# Changes to a minibinder against a *Ferroplasma* DUF427 protein

The target was a DUF427 domain-containing protein from *Ferroplasma* sp.

Target sequence: MVHKIDYEKNGHHITVSPLKGRIKITLDGNTLAESTHALELKEDGYEKVYYIPLKDVKAEVIRSGTRTVCHYKGKASYYSMKLNDRIVKDAIWQYSDPSPEFTVLKDYVSFYTKNIDHVEISEE

Starting binder sequence: NREELAREAYEMLREAMDEFAFLYEEYEEDPDEEIAEALEALRKLIFVLERMLLKLDPEKAVRVRREMGIPGH

In silico complex, binder last:
């Protein structure tokens, strides 16, 4: 398997690899994102995370003022989603100012799992 | 004991991550080589503490990341 990132420091391992096929993420019957260019991030001790190109997000999003910093991946920015008649605050994150080792993530976003009902992955 | 060690590692990790976030903001405002060195030292400390906590009590490791606003969990 070819990794875009294969990071290891002090025995802590993070990999980022292209996800083969199409991913579709839904909440309450709404398609939030759909892409054939997603990435899969695996980090030791944590559940895997899917990163999707920002341009492939279909949900209506609102840029948030929230910023946080990850000691591995760098500085993260957030988006809220407008879904039906409600705002889901800070449901989506983007490492908009990533650490040098994680620059591949810059134009990708991911969704908090509590804000998705279904992840469908199909080969194409 | 294992539970006590996990609780101690959790508290130390929270404090280290909190300090990292404060110094990171300070560094962005006023870049300083001594602050950069402190950030790297904290990063190394966080690596060790997080590995310990993941072995002792993975639920606490996930919890601290959530509490500190580190996305992905």

All structures and changes in binding described here were predicted by computation, and none was measured.

## The second helix near the target's Lys9

Round 1 made the change K44D in the binder's second helix, where Lys44 had no lasting contact with the target. The variant was a better predicted binder and became the baseline, the design on which further changes were made. Asp44 formed a salt bridge with the target's Lys9 and a hydrogen bond with the adjacent Asn10. Reversing the charge probably helped by giving Lys9 an acidic partner in place of another lysine.

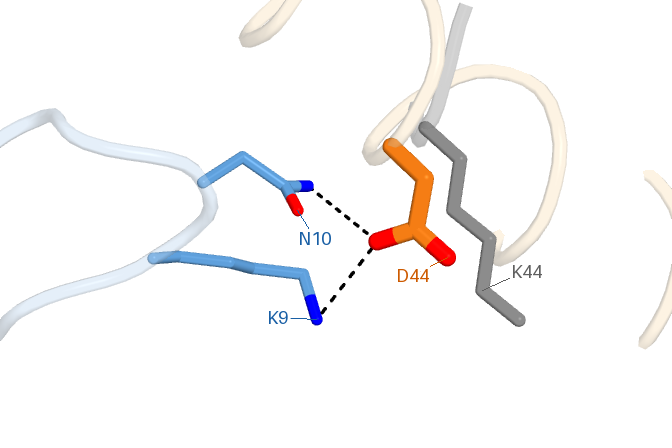
K44D beside the target's Lys9 and Asn10, with the old side chain in gray, the new one in orange and target residues in blue. In every panel, a dashed line is a polar contact in that particular model; only those that persist from model to model count as bonds in the text.

Round 2 tested E40W/R43Y. The binder's Glu40 had formed a salt bridge with the target's Lys9, while Arg43 lay against the target's Lys9 and His71 and hydrogen-bonded to the histidine's backbone. By the model, the variant was far less likely to bind. It could not be placed reliably on the target, so its contacts were unknown. Bulky aromatic rings may have been poor substitutes for these charged groups, although neither change was tested alone.

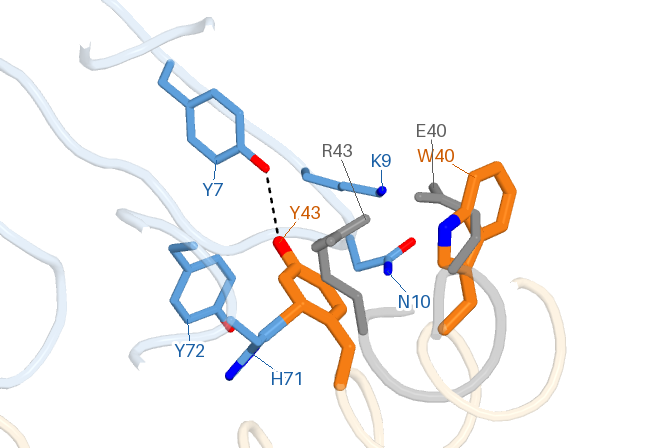
E40W/R43Y with the target's Tyr7, Lys9, Asn10, His71 and Tyr72.

## Around the target's Tyr46 and His71

Round 3 introduced V48L/R65E. The binder's Val48 had rested on the target's Asn10. Arg65, in the third helix, had formed a salt bridge with the target's Glu43 and both packed against and hydrogen-bonded to its Tyr46, despite lying near the like charge of its Lys73. The pair was predicted to be very harmful, and no dependable model of the complex emerged. Repulsion between the new glutamate and Glu43 was a plausible cause, though Leu48 may have contributed.

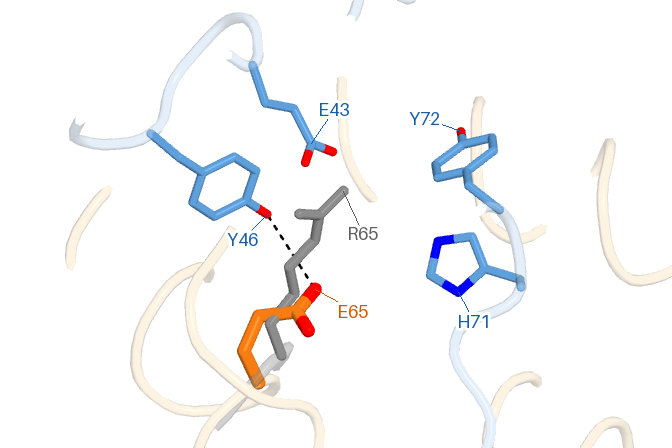
R65E with the target's Glu43, Tyr46, His71 and Tyr72.

In round 4, F20V/L54I altered two hydrophobic binder residues. Phe20, in the first helix, had covered the target's Val69 and His71, and Leu54 had lain against its Gly45 and Tyr46. The modelled interaction became much weaker. Val20 reached only His71, whereas Ile54 kept the leucine's partners, and the binder's Asp44 lost its hydrogen bond to the target's Asn10. Either the missing ring or the different branching of isoleucine could have loosened the fit.

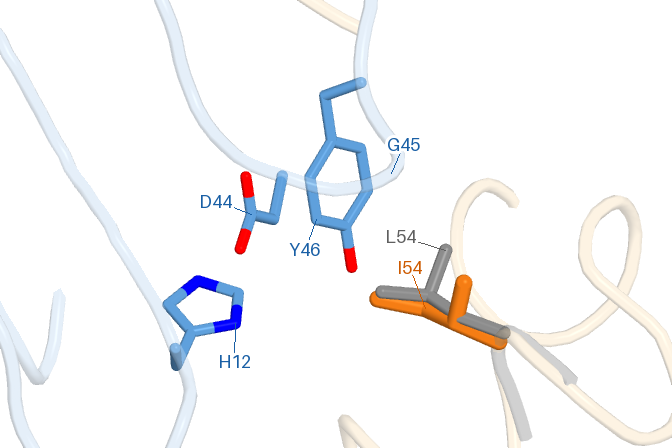
L54I with the target's His12, Asp44, Gly45 and Tyr46.

Round 5 made the change I46L in the second helix, where Ile46 had packed against the target's His71. The result was a poorer predicted binder. Leu46 still touched His71, but the binder's Arg43 stopped packing there, its Asp44 lost the bond to Asn10, and its Phe47 drew away from the target's Tyr7. The differently branched side chain may have shifted the seating of the helix.

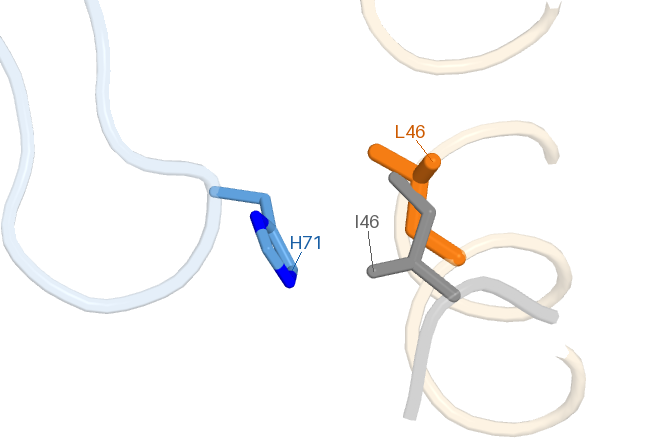
I46L beside the target's His71.

Round 6 tried L54M at the binder's contact with the target's Gly45 and Tyr46. The change was predicted to be harmless but offered no gain and was not kept. Met54 packed against the same residues, suggesting that a flexible hydrophobic chain of similar size could stand in for leucine.

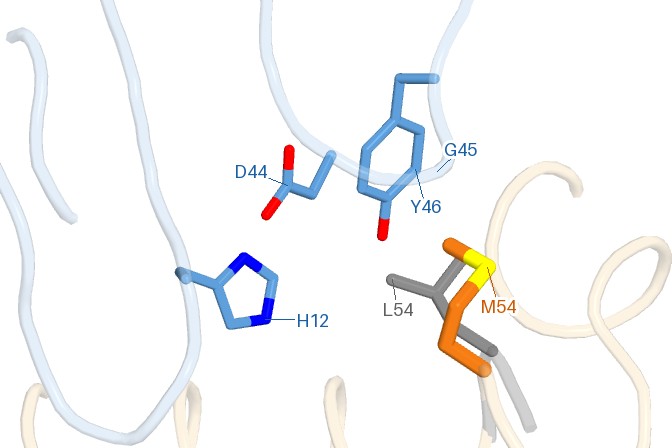
L54M with the target's His12, Asp44, Gly45 and Tyr46.

In round 7, E50P replaced a binder glutamate that had hydrogen-bonded to the target's Tyr46 and His71 and leaned on Tyr46, close to the like charge of the target's Glu43. The variant was a far poorer predicted binder, with no trustworthy bound arrangement. Proline could not supply those side-chain hydrogen bonds and, lacking a backbone amide hydrogen, may also have distorted the second helix.

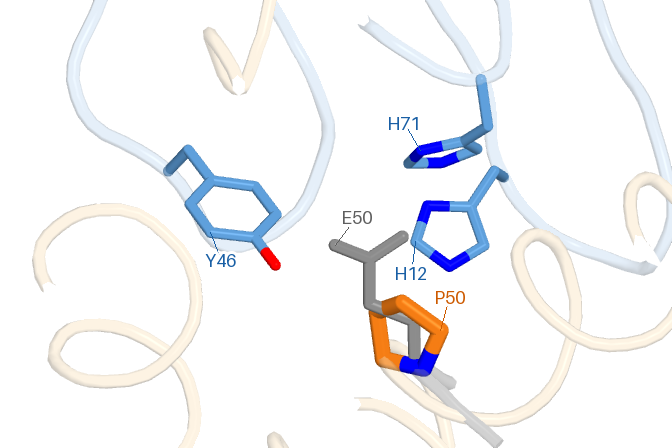
E50P laid onto the earlier design's pose, with the target's His12, Tyr46 and His71.

Round 8 tested R65N, replacing the binder arginine that linked the target's Glu43 and Tyr46. The modelled interaction weakened. Asn65 retained a hydrogen bond to Tyr46 but lost the salt bridge and the packing against the ring, and the binder's Tyr24 and Glu28 no longer packed against the target's Lys75. A short, neutral amide apparently did only part of the arginine's work.

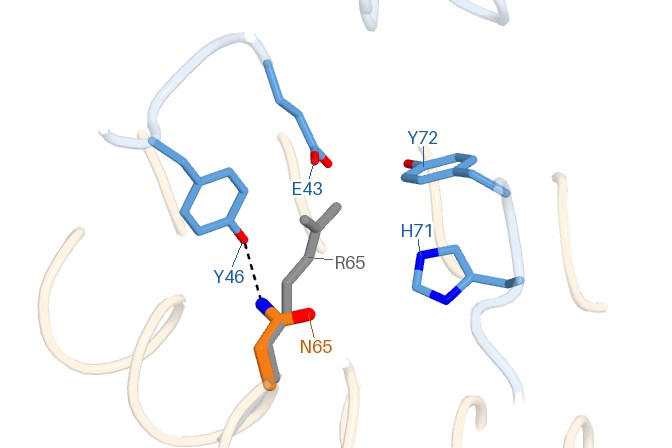
R65N with the target's Glu43, Tyr46, His71 and Tyr72.

Round 9 made the change V62L in the third helix, where Val62 had also touched the target's Tyr46. Predicted binding was about the same, and the baseline stood. Leu62 stayed against the tyrosine, so the site seemed to accommodate an extra carbon without benefiting from it.

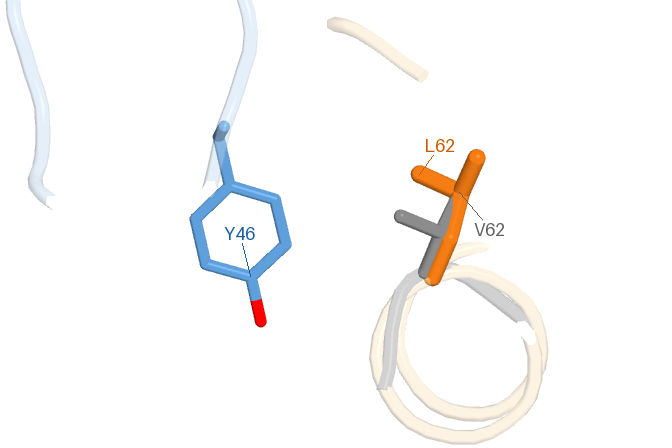
V62L beside the target's Tyr46.

## The binder's helices and C-terminal loop

Round 10 introduced V64A at a third-helix position with no persistent target contact. The change was predicted to be helpful and joined K44D in the baseline. Ala64 likewise had no steady partner. Elsewhere, the binder's Arg43 gained packing against the target's Tyr72, while its Glu28 lost packing against the target's Lys75. These contacts did not clearly explain the gain.

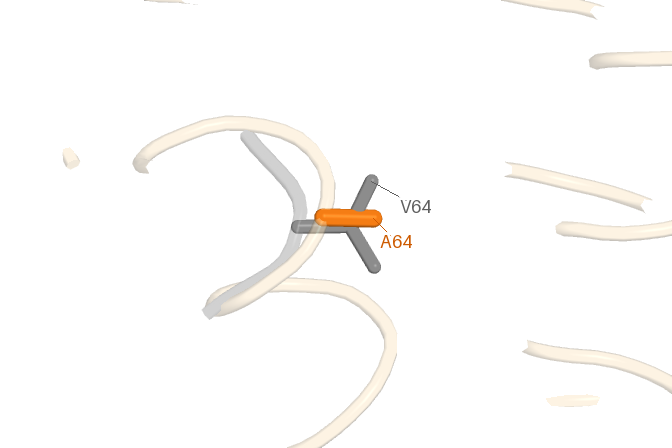
V64A, with no target residue close enough to be drawn.

Round 11 tested F47S/H73N. Phe47, in the second helix, had packed against the target's Tyr7, Lys9, His12, His71 and Tyr72, while His73, at the binder's C-terminus, had touched the target's Tyr46. By the model, the variant was more likely to bind, and both changes entered the baseline.

Ser47 stayed against Lys9 and Tyr72 and added a hydrogen bond to the target's Asn10. Asn73 packed against the target's Tyr46 and Val49, hydrogen-bonded to the backbone of its Glu47, and used its own backbone to bond with the target's Lys73. Some packing disappeared, including that of the binder's Phe20 with the target's Val69. The new polar contacts with the target's loops may have outweighed such losses, but the gain could not be assigned to either change alone.

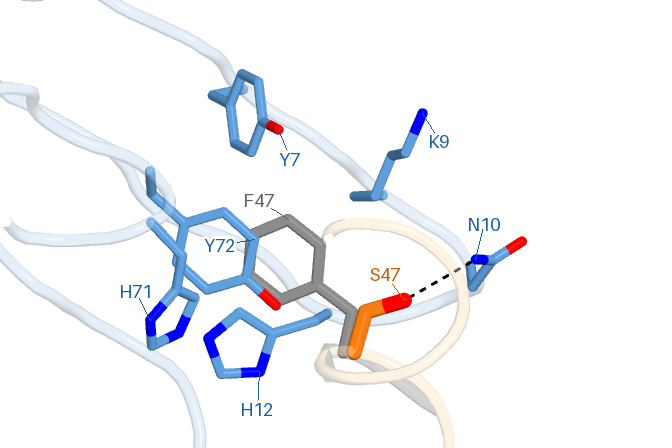
F47S with the target's Tyr7, Lys9, Asn10, His12, His71 and Tyr72.

## Contacts with the target's Lys9, Tyr46 and Val69 regions

In round 12, E40D/L54A shortened two binder side chains: Glu40, which had paired with the target's Lys9, and Leu54, which had covered its Gly45 and Tyr46. The modelled interaction grew far weaker. Neither Asp40 nor Ala54 held a lasting contact. Both were probably too short to reach their partners, even though aspartate preserved the charge, and their separate costs remained unknown.

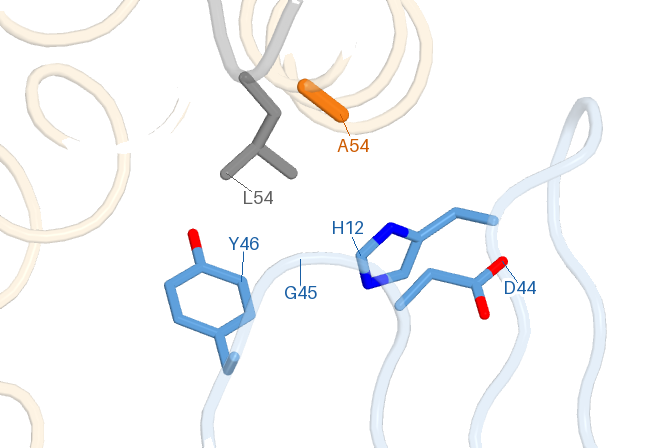
L54A with the target's His12, Asp44, Gly45 and Tyr46.

Round 13 tried A21K in the first helix, where Ala21 had only grazed the target's Val69. The variant was about as likely to bind, by the model, and was not adopted. Lys21 found no stable partner, consistent with a position at the margin of the interface.

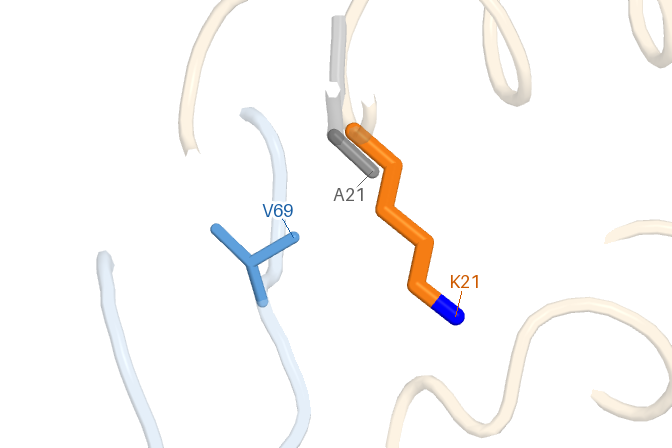
A21K near the target's Val69.

Round 14 introduced R65K/I70T. The binder's Arg65 had engaged the target's Glu43 and Tyr46, and Ile70, in the C-terminal loop, had rested on the target's Cys70. Together the changes were predicted to be strongly harmful. Lys65 kept the salt bridge and the packing but lost the hydrogen bond to Tyr46, while Thr70 still touched Cys70. The loss of arginine's broad guanidinium group, a less hydrophobic contact with the cysteine, or both could have been responsible.

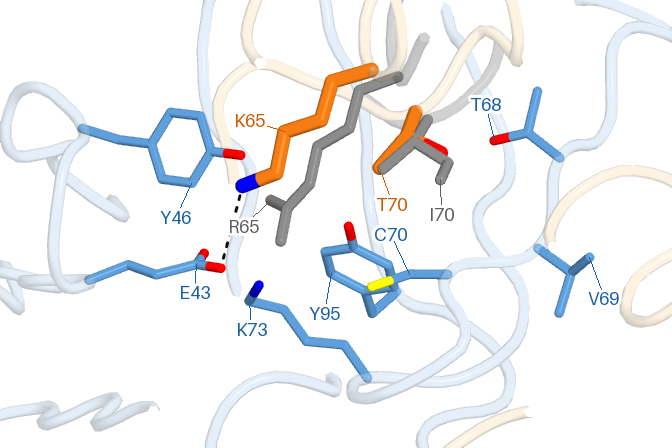
R65K/I70T with target residues including Glu43, Tyr46, Cys70 and Lys73.

Round 15 made the change L54Y, placing a ring where the binder's leucine had met the target's Gly45 and Tyr46. This gave a poorer predicted binder. Tyr54 touched only Gly45, and the binder's Glu50 also stopped packing against Tyr46. The rigid ring probably fitted this loop less well than leucine or methionine, and new contacts elsewhere, such as a hydrogen bond from the binder's Arg51 to the backbone of the target's Gly11, apparently did not compensate.

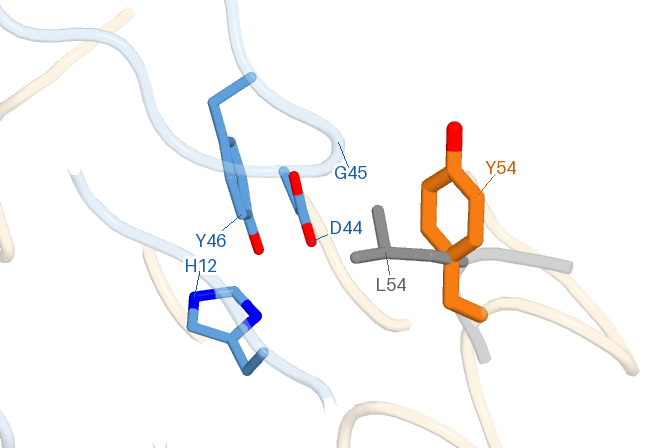
L54Y with the target's His12, Asp44, Gly45 and Tyr46.

In round 16, D44E lengthened the binder aspartate that had engaged the target's Lys9 and Asn10. The modelled interaction was essentially unchanged, and Asp44 was retained. Glu44 made the same salt bridge and hydrogen bond, suggesting that the carboxylate mattered more here than chain length.

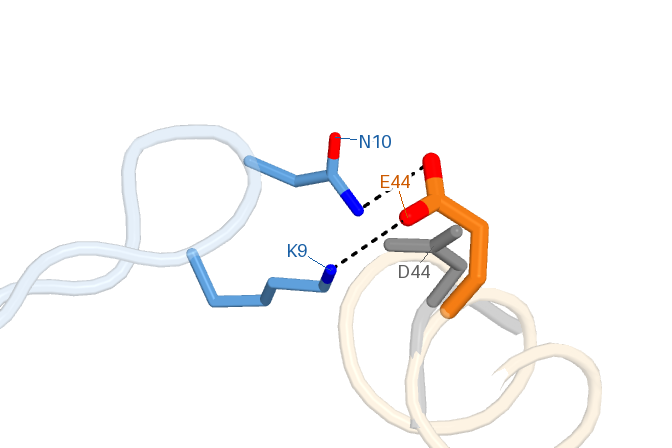
D44E beside the target's Lys9 and Asn10.

## The interface as a whole

The best design was the one from round 11. It carried K44D/F47S/V64A/H73N and was a far better predicted binder than the starting design, with a confidently modelled interface.

Final binder sequence: NREELAREAYEMLREAMDEFAFLYEEYEEDPDEEIAEALEALRDLISVLERMLLKLDPEKAVRARREMGIPGN

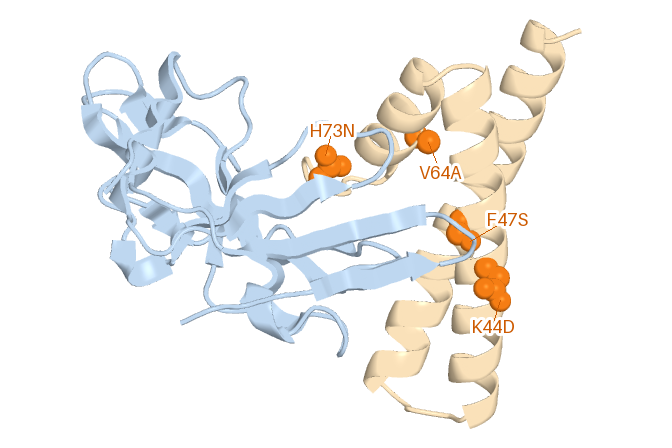
The final complex, with the target in pale blue, the binder in pale orange and the side chains that differ from the start as orange spheres.

Opposite the target's Lys9 and Asn10, the predictions favored an acidic, polar binder surface, with glutamate at position 40 and either aspartate or glutamate at 44. Ser47 was favored together with Asn73, which reached the backbone of the target's Glu47. Around the target's Tyr46, the preferred binder residues were Glu50 and Arg65 for polar contacts, leucine or methionine at 54, and valine or leucine at 62. The target's His71 was met by the binder's Phe20, Arg43 and Ile46. Tyr24 and Glu28 extended the interface to the target's Lys75, while the binder's Ile70 covered the target's Cys70 and its Pro71 lay against Trp93 and Tyr95. Away from the contacts, alanine was preferred to valine at binder position 64.

Among single changes to the binder, the predictions disfavored leucine at 46, tyrosine at 54, asparagine at 65 and especially proline at 50. The paired changes, whose members could not be judged separately, argued against aromatic residues at 40 and 43, shorter chains at 40 and 54, the combination F20V/L54I, and replacing Arg65 along with Val48 or Ile70.